Biochemist: The target is a multi-ubiquitin domain-containing protein from Pseudomonadota: MNTSVHESKQQKHAVHIKIDEVQYVLPSNEATGAELRALVPVPGDRDLWLDVHGPKDDILIRPESNYDVKSGSDFYTAPSTINPGGM

The starting binder is a nanobody, numbered sequentially rather than by an antibody scheme: EVQLVESGGGVVQPGGSLRLSCAASGFIYSINGFYWYRQAAGIERELIASININEETFYVDSVKGRFTISRDNSENTMYLQMNSLRAEDTGLYYCAALTLTVEAGFNVAIDYWGQGTLVTVSS

Structure prediction before any mutation:
Amino acid sequence: MNTSVHESKQQKHAVHIKIDEVQYVLPSNEATGAELRALVPVPGDRDLWLDVHGPKDDILIRPESNYDVKSGSDFYTAPSTINPGGM
Amino acid sequence: EVQLVESGGGVVQPGGSLRLSCAASGFIYSINGFYWYRQAAGIERELIASININEETFYVDSVKGRFTISRDNSENTMYLQMNSLRAEDTGLYYCAALTLTVEAGFNVAIDYWGQGTLVTVSS
């Protein structure tokens, strides 16, 4: 009986996200905050946030952390002196 | 289509210095980010430093103050100056790069990885 020969050689599915309403296609559903920030052409006095729709606070994307990124994820930048995810 | 080649690894005593290079070649529109990762034996590869197209840098706490990342966009080359090396800095150091291209009206991110350069810090 053949063991599975189809495992793990498949390309990962494209992940479609938005950052500041601009669409990006990522090569993986995992990314560091540094990788996500590298997509943004704006100056470094801004932070990157994940918009968590609903009542919970938005998530500040930290450069060193890994994130599971799903298609439909919405990110935005905001000046570093502001906490845009509310109080 | 893009190739990353690391160099500069070697054996050094504690307290010593090394300078790593990562040269990118091939059809390169732009490199949006460069990254150094480190992998010690039996441990998953970890991000240690990054520099983006605007030359903004990030360092993990364990290397901050000792390592300096820089890039030369005219040569598509990234560097890591490693000072005050410690035994725990021993490992394989990988270069990675993130590029953007436009396909079918979308910004498509593509990542590339080098094969690694070995750094050994021992007395």
């Amino acid at each position: 009986m053949n063991t599975s020969v189809h495992e793990s050689k498949q390309q990962k599915h494209a992940v479609h996200i938005k950052i500041d309403e601009v669409q990006y296609v990522l090569p993986s559903n995992e990314a560091t905050g540094a990788e996500l920030r590298a997509l943004v052409p704006v100056p470094g006095d801004r932070d990157l946030w994940l918009d968590v729709h609903g009542p919970k606070d938005d998530i500040l994307i930290r450069p060193e952390s890994n994130y599971d990124v799903k298609s439909g994820s919405d990110f935005y930048t905001a000046p570093s002196t502001i906490n845009p995810g509310g109080m | 289509e893009v190739q990353l080649v690391e160099s500069g690894g070697g054996v050094v005593q504690p307290g010593g210095s090394l300078r790593l290079s990562c040269a990118a070649s091939g059809f390169i529109y732009s490199i949006n980010g460069f990254y150094w990762y480190r992998q010690a034996a039996g441990i998953e590869r970890e991000l240690i430093a990054s520099i983006n197209i605007n030359e903004e840098t990030f360092y993990v706490d364990s290397v901050k103050g000792r390592f300096t990342i820089s890039r030369d966009n005219s040569e598509n080359t990234m560097y890591l100056q490693m000072n005050s090396l410690r035994a725990e800095d021993t490992g394989l150091y990988y270069c990675a790069a993130l590029t953007l291209t436009v396909e079918a009206g979308f910004n498509v991110a593509i990542d590339y990885w080098g094969q690694g350069t070995l750094v050994t810090v021992s007395s």

Where does it sit?

Structural biologist: Every structure and binding outcome here is predicted, not measured. The binder's CDR3 runs along the target's Gln23 to Val25 strand, pairing backbones at Val25, while its Leu98 and Leu100 rest against target Leu39 in a helix. Binder Tyr37 hydrogen-bonds to that helix's Glu35, and CDR2 reaches the target loops around Gly44 and Pro63.

Biochemist: Is S50R with L100H neutral for binding?

Structural biologist: No, it's predicted to be highly detrimental. In the starting binder, CDR2's Ser50 grazes target Ala34, and Leu100 lies against target Tyr24 and Leu39. The variant has no reliable pose. Crowding by arginine or loss of hydrophobic packing could be responsible.

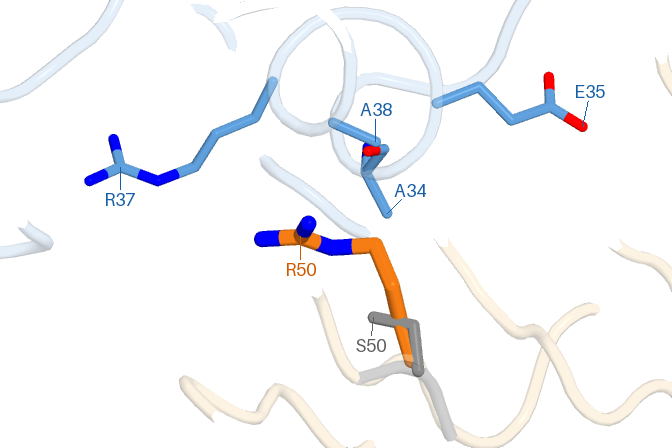
S50R on the starting pose, with the old side chain gray, the new one orange, and target Ala34, Glu35, Arg37 and Ala38 blue. Only one of the repeated predictions is pictured each time, with dashes for its possible hydrogen bonds; the discussion ignores those that don't recur across predictions.

Biochemist: What's the verdict on D111R?

Structural biologist: Favourable: predicted binding improves. CDR3's Asp111 only brushes target Pro27. Arginine packs there, hydrogen-bonds to target Ser28 and the Glu30 backbone, and forms a salt bridge with Glu35. A positive charge plausibly suits this acidic patch. This becomes the parent, the design the next round builds on.

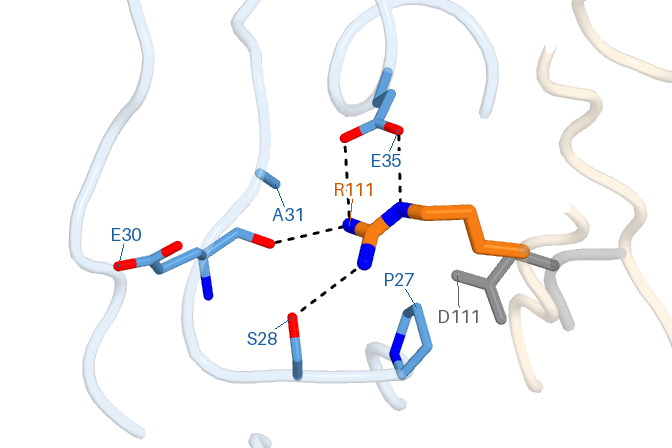
D111R beside target Pro27, Ser28, Glu30 and Glu35.

Biochemist: Would L98K hurt how this binder sticks?

Structural biologist: Yes, it's predicted to hurt badly. CDR3's Leu98 sits against target Glu35 and Leu39, and with lysine the binder can't be placed confidently. Despite the nearby glutamate, this spot probably needs a hydrophobic side chain.

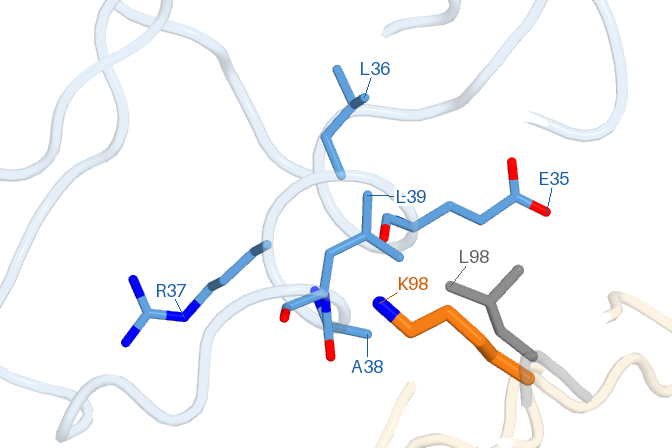
L98K on the parent's pose, near target Glu35, Ala38 and Leu39.

Biochemist: Is it true that E56I with R111Y would leave binding unaffected?

Structural biologist: No, modelled binding drops. In CDR2, Ile56 keeps glutamate's contact with target Pro43 but loses its hydrogen bond to the Gly44 backbone. Binder Tyr111 still meets target Pro27 and Glu35, without arginine's salt bridge or hydrogen bonds, and the pose shifts. The polar losses at either position could matter.

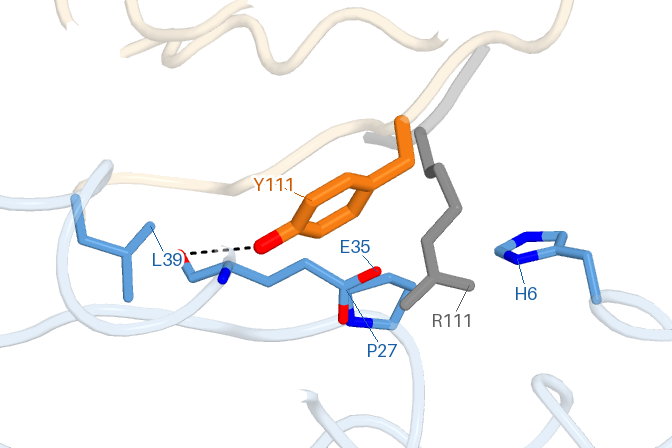
R111Y near target Pro27, Glu35 and Leu39, with the parent overlaid on the new pose.

Biochemist: Do I53K and N107Y tighten or loosen the modelled complex?

Structural biologist: They tighten it in the prediction, and both join the parent. CDR3's Tyr107 keeps asparagine's contacts with target Tyr24 and Val25, adds packing against Val22, and pairs backbones with Gln23. CDR2's residue 53 has no stable contact before or after. The ring's wider coverage of the strand is the likelier explanation, though neither change is tested alone.

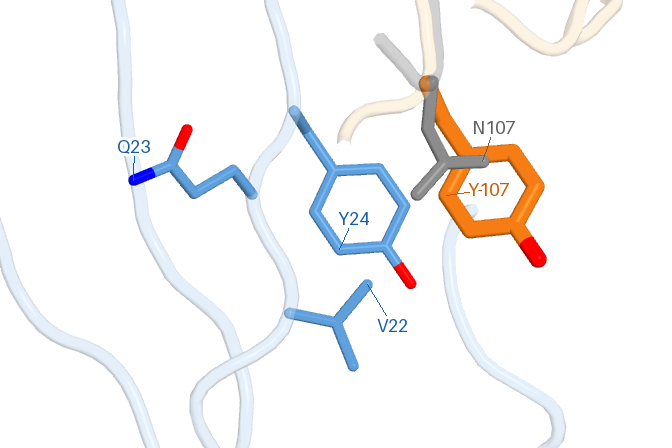
N107Y beside target Val22, Gln23 and Tyr24.

Biochemist: Is complex formation favoured or disfavoured by Y35V with V108T?

Structural biologist: Favoured, the model says, so both carry forward. CDR1's Tyr35 packs against target Ala34 and Glu35, whereas valine scarcely reaches Glu35. CDR3's Thr108 likewise touches target Val25 less than valine does. However, binder framework residues Tyr37 and Leu47 gain contacts with target Thr32, perhaps because removing the bulky ring lets them settle closer.

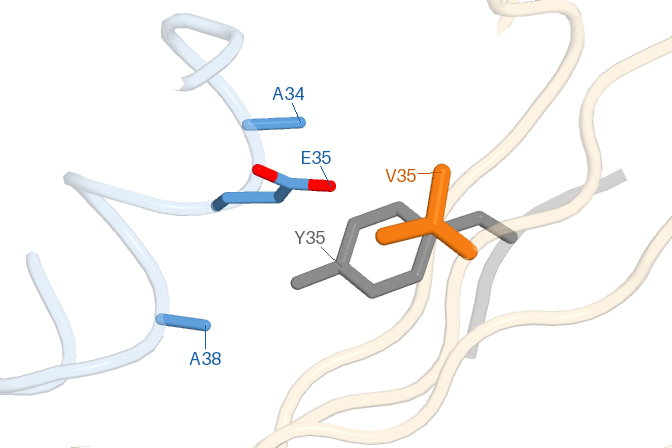
Y35V beside target Ala34, Glu35 and Ala38.

Biochemist: Are E56Y and F58T neutral together?

Structural biologist: No, they're computed to be very detrimental. In CDR2, Tyr56 lies along target Val42 to Gly44 but gives up the hydrogen bond to Gly44. Binder Phe58 covers target Pro63 and Glu64, while threonine meets Arg37 and Pro63. The new contacts apparently can't replace the hydrogen bond, the aromatic ring, or both.

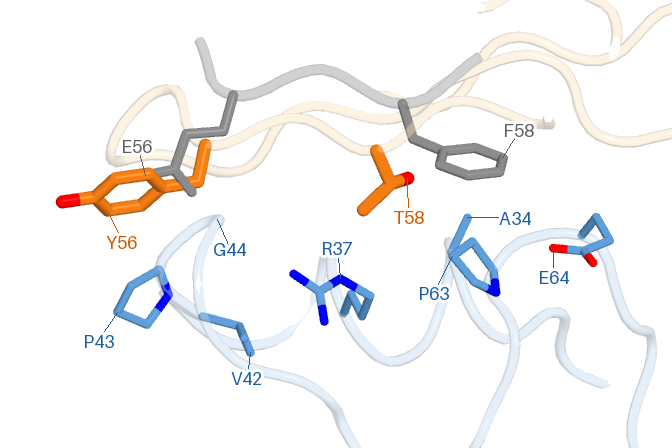
E56Y and F58T among target Arg37, Val42, Pro43, Gly44, Pro63 and Glu64.

Biochemist: What's the verdict on F106I with R111D?

Structural biologist: Unfavourable, with much weaker predicted binding. No dependable pose emerges. In the parent, CDR3's Phe106 lies over target Gln23 and Val25, which isoleucine may cover less well. Binder Asp111 also puts a negative charge where arginine pairs with target Glu35.

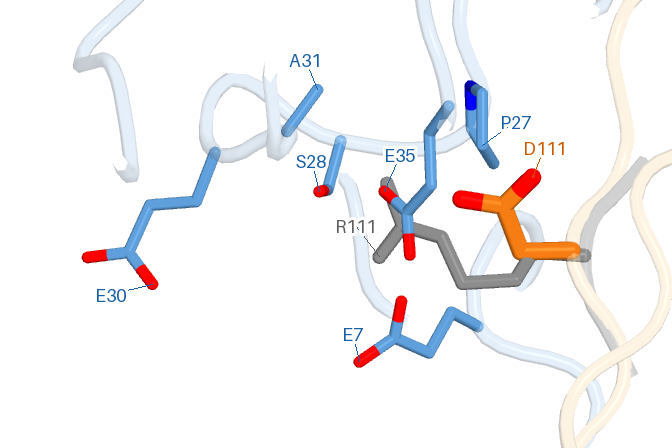
R111D on the parent's pose, near target Pro27, Ser28, Glu30 and Glu35.

Biochemist: Would V35N hurt binding?

Structural biologist: Yes, it's expected to. Binder Val35 skims target Glu35, and asparagine adds only glancing contacts with Thr32 and Ala34. Despite gains elsewhere, binder Tyr37 loses its hydrogen bond to target Glu35, and binder Leu47 leaves target Thr32. A polar amide may unsettle this cluster.

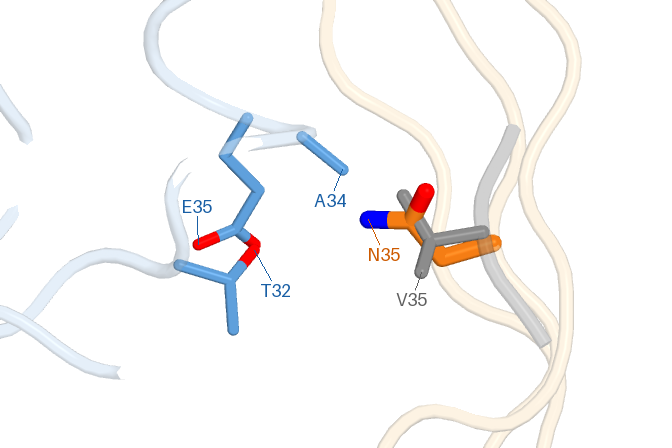
V35N beside target Thr32, Ala34 and Glu35.

Biochemist: Is it true that N32Y with F106W would leave binding unaffected?

Structural biologist: No, predicted binding falls sharply. CDR1's Asn32 hydrogen-bonds to the target's Leu39 backbone, and binder Phe106 rests on the target strand. Either larger replacement might fit poorly, but without a trustworthy pose that remains a guess.

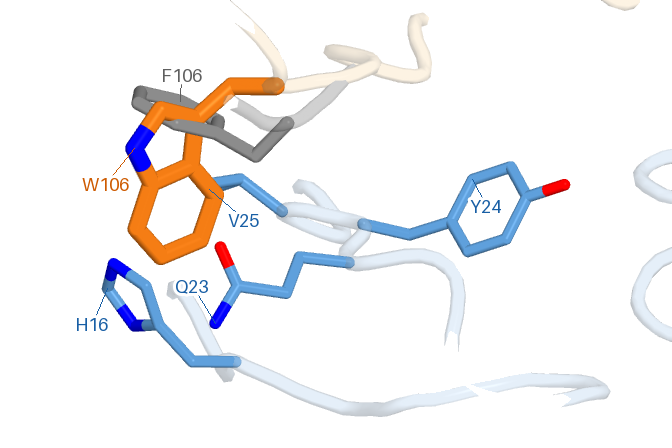
F106W near target His16, Gln23, Tyr24 and Val25.

Biochemist: In the model, do N54M and A109V tighten or loosen the complex?

Structural biologist: Neither; the modelled complex is about as stable, so the parent stays. CDR3's Val109 keeps alanine's backbone pairing with target Val25 and adds packing from Tyr24 to Pro27 and against Leu39. CDR2's Met54 loses asparagine's faint touch on target Pro41, while binder Lys53 and Leu100 lose packing against target Pro41 and Leu39, respectively. Gains and losses may cancel.

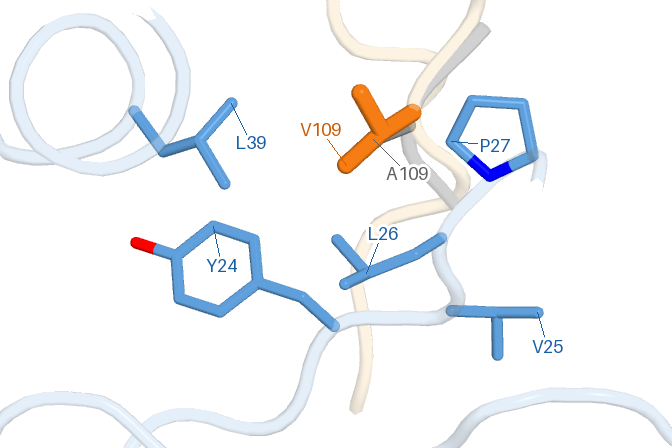
A109V beside target Tyr24, Val25, Leu26, Pro27 and Leu39.

Biochemist: Is complex formation favoured or disfavoured by N52P?

Structural biologist: Disfavoured in the prediction. CDR2's Asn52 leans on target Pro41, whereas proline makes no lasting contact. Binder Lys53 and Glu56 also lose their packing on that target loop, suggesting that proline's constrained backbone reshapes CDR2.

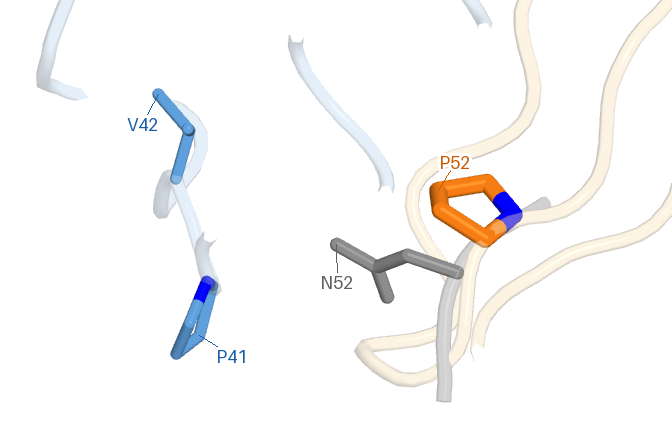
N52P near target Pro41 and Val42.

Biochemist: Is V35H with A109Y neutral for binding?

Structural biologist: No, it's predicted to be strongly detrimental. Binder His35 presses on target Ala34 and Glu35, where valine makes little contact. Binder Tyr109 retains the backbone pairing, adds packing against target Tyr24 and Leu39, and hydrogen-bonds to the latter's backbone. But binder Leu100 loses both those partners, and binder Tyr107 its pairing with target Gln23. The larger side chains seem to displace useful neighbours.

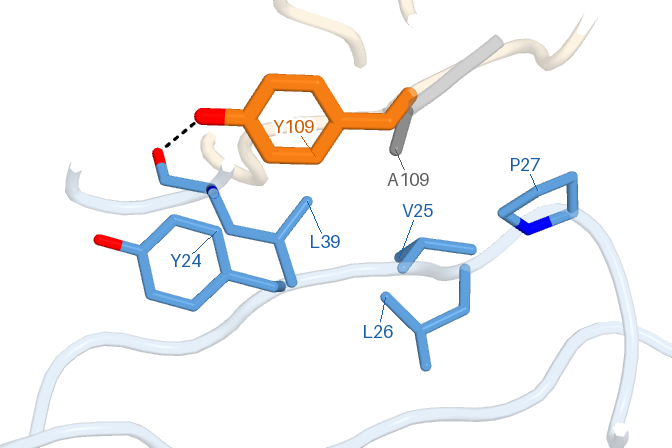
A109Y beside target Tyr24, Val25 and Leu39.

Biochemist: What's the verdict on S50V with Y112E?

Structural biologist: Unfavourable, with far weaker computed binding. Binder Val50 packs against target Ala34, which serine only grazes, but the pose moves and binder Tyr37 and Leu47 lose contacts with target Thr32 and Glu64, respectively. Position 50 may have little spare room. CDR3's residue 112 has no steady contact either way, though an indirect effect is possible.

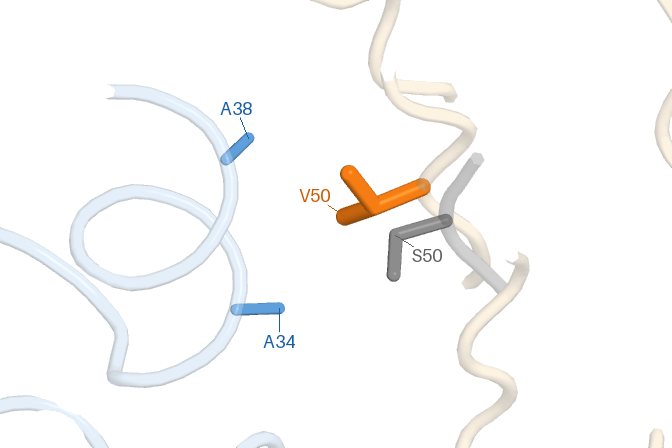
S50V beside target Ala34 and Ala38.

Biochemist: Would R111V hurt how the binder sticks?

Structural biologist: Yes, it's predicted to hurt. Valine just brushes target Pro27, losing arginine's hydrogen bonds and its salt bridge to Glu35. The pose shifts, and binder Tyr37 and Leu47 come off target Thr32. This lone change supports a role for arginine's reach and charge.

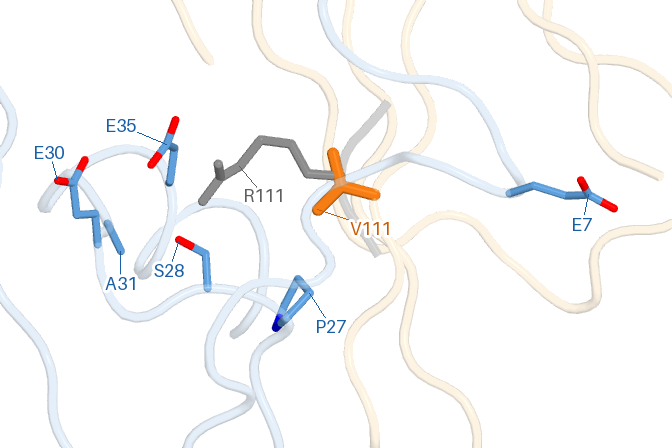
R111V near target Pro27, Ser28, Glu30 and Glu35.

Biochemist: Is it true that T108V with R111K would leave binding unaffected?

Structural biologist: Yes, essentially unaffected in the model, and the parent is kept. Binder residue 108 skims target Val25 either way. Binder Lys111 preserves the salt bridge to target Glu35 without the hydrogen bonds to Ser28 and Glu30, suggesting that charge matters most.

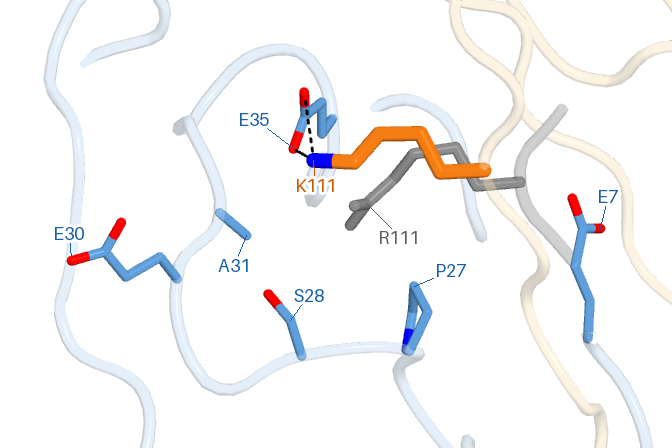
R111K near target Pro27, Ser28, Glu30 and Glu35.

Biochemist: Which design comes out best overall?

Structural biologist: The one carrying Y35V, I53K, N107Y, V108T and D111R. It has a confidently modelled interface and is predicted to bind far better than the start: EVQLVESGGGVVQPGGSLRLSCAASGFIYSINGFVWYRQAAGIERELIASINKNEETFYVDSVKGRFTISRDNSENTMYLQMNSLRAEDTGLYYCAALTLTVEAGFYTAIRYWGQGTLVTVSS

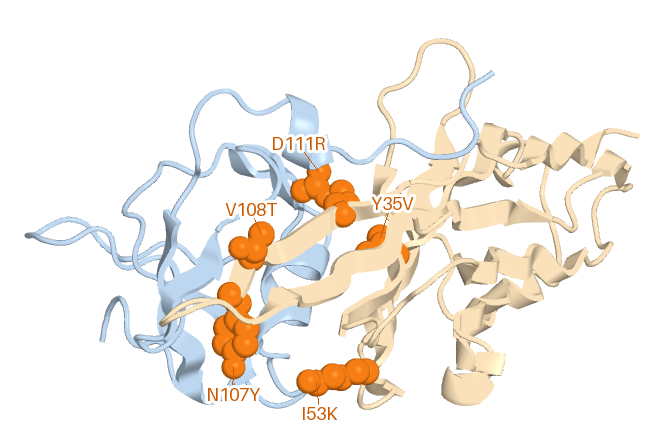
The whole final complex, with the target pale blue, the binder pale orange, and side chains that differ from the start as orange spheres.

Biochemist: So what does this target want from a binder?

Structural biologist: The predictions favour a long, positive side chain at binder position 111, facing target Glu35, and a hydrophobic leucine at binder 98. They also favour a CDR3 that pairs with the target's Gln23 to Val25 strand and covers it with Leu100, Phe106 and Tyr107, with alanine or valine at 109. Small, nonpolar Val35 appears to suit the binder's Tyr37 and Leu47 as they meet target Thr32. In CDR2, the preferred design keeps Ser50 small and holds the target loops with Asn52, Glu56 and Phe58.

The clearest things to avoid in the binder are lysine at 98, proline at 52, asparagine at 35, and valine or aspartate at 111. Extra bulk at 32, 50 or 106 and rings at 35 or 109 also look risky, though that evidence comes from paired changes. In these models, added contacts bring no sure benefit when existing ones are lost.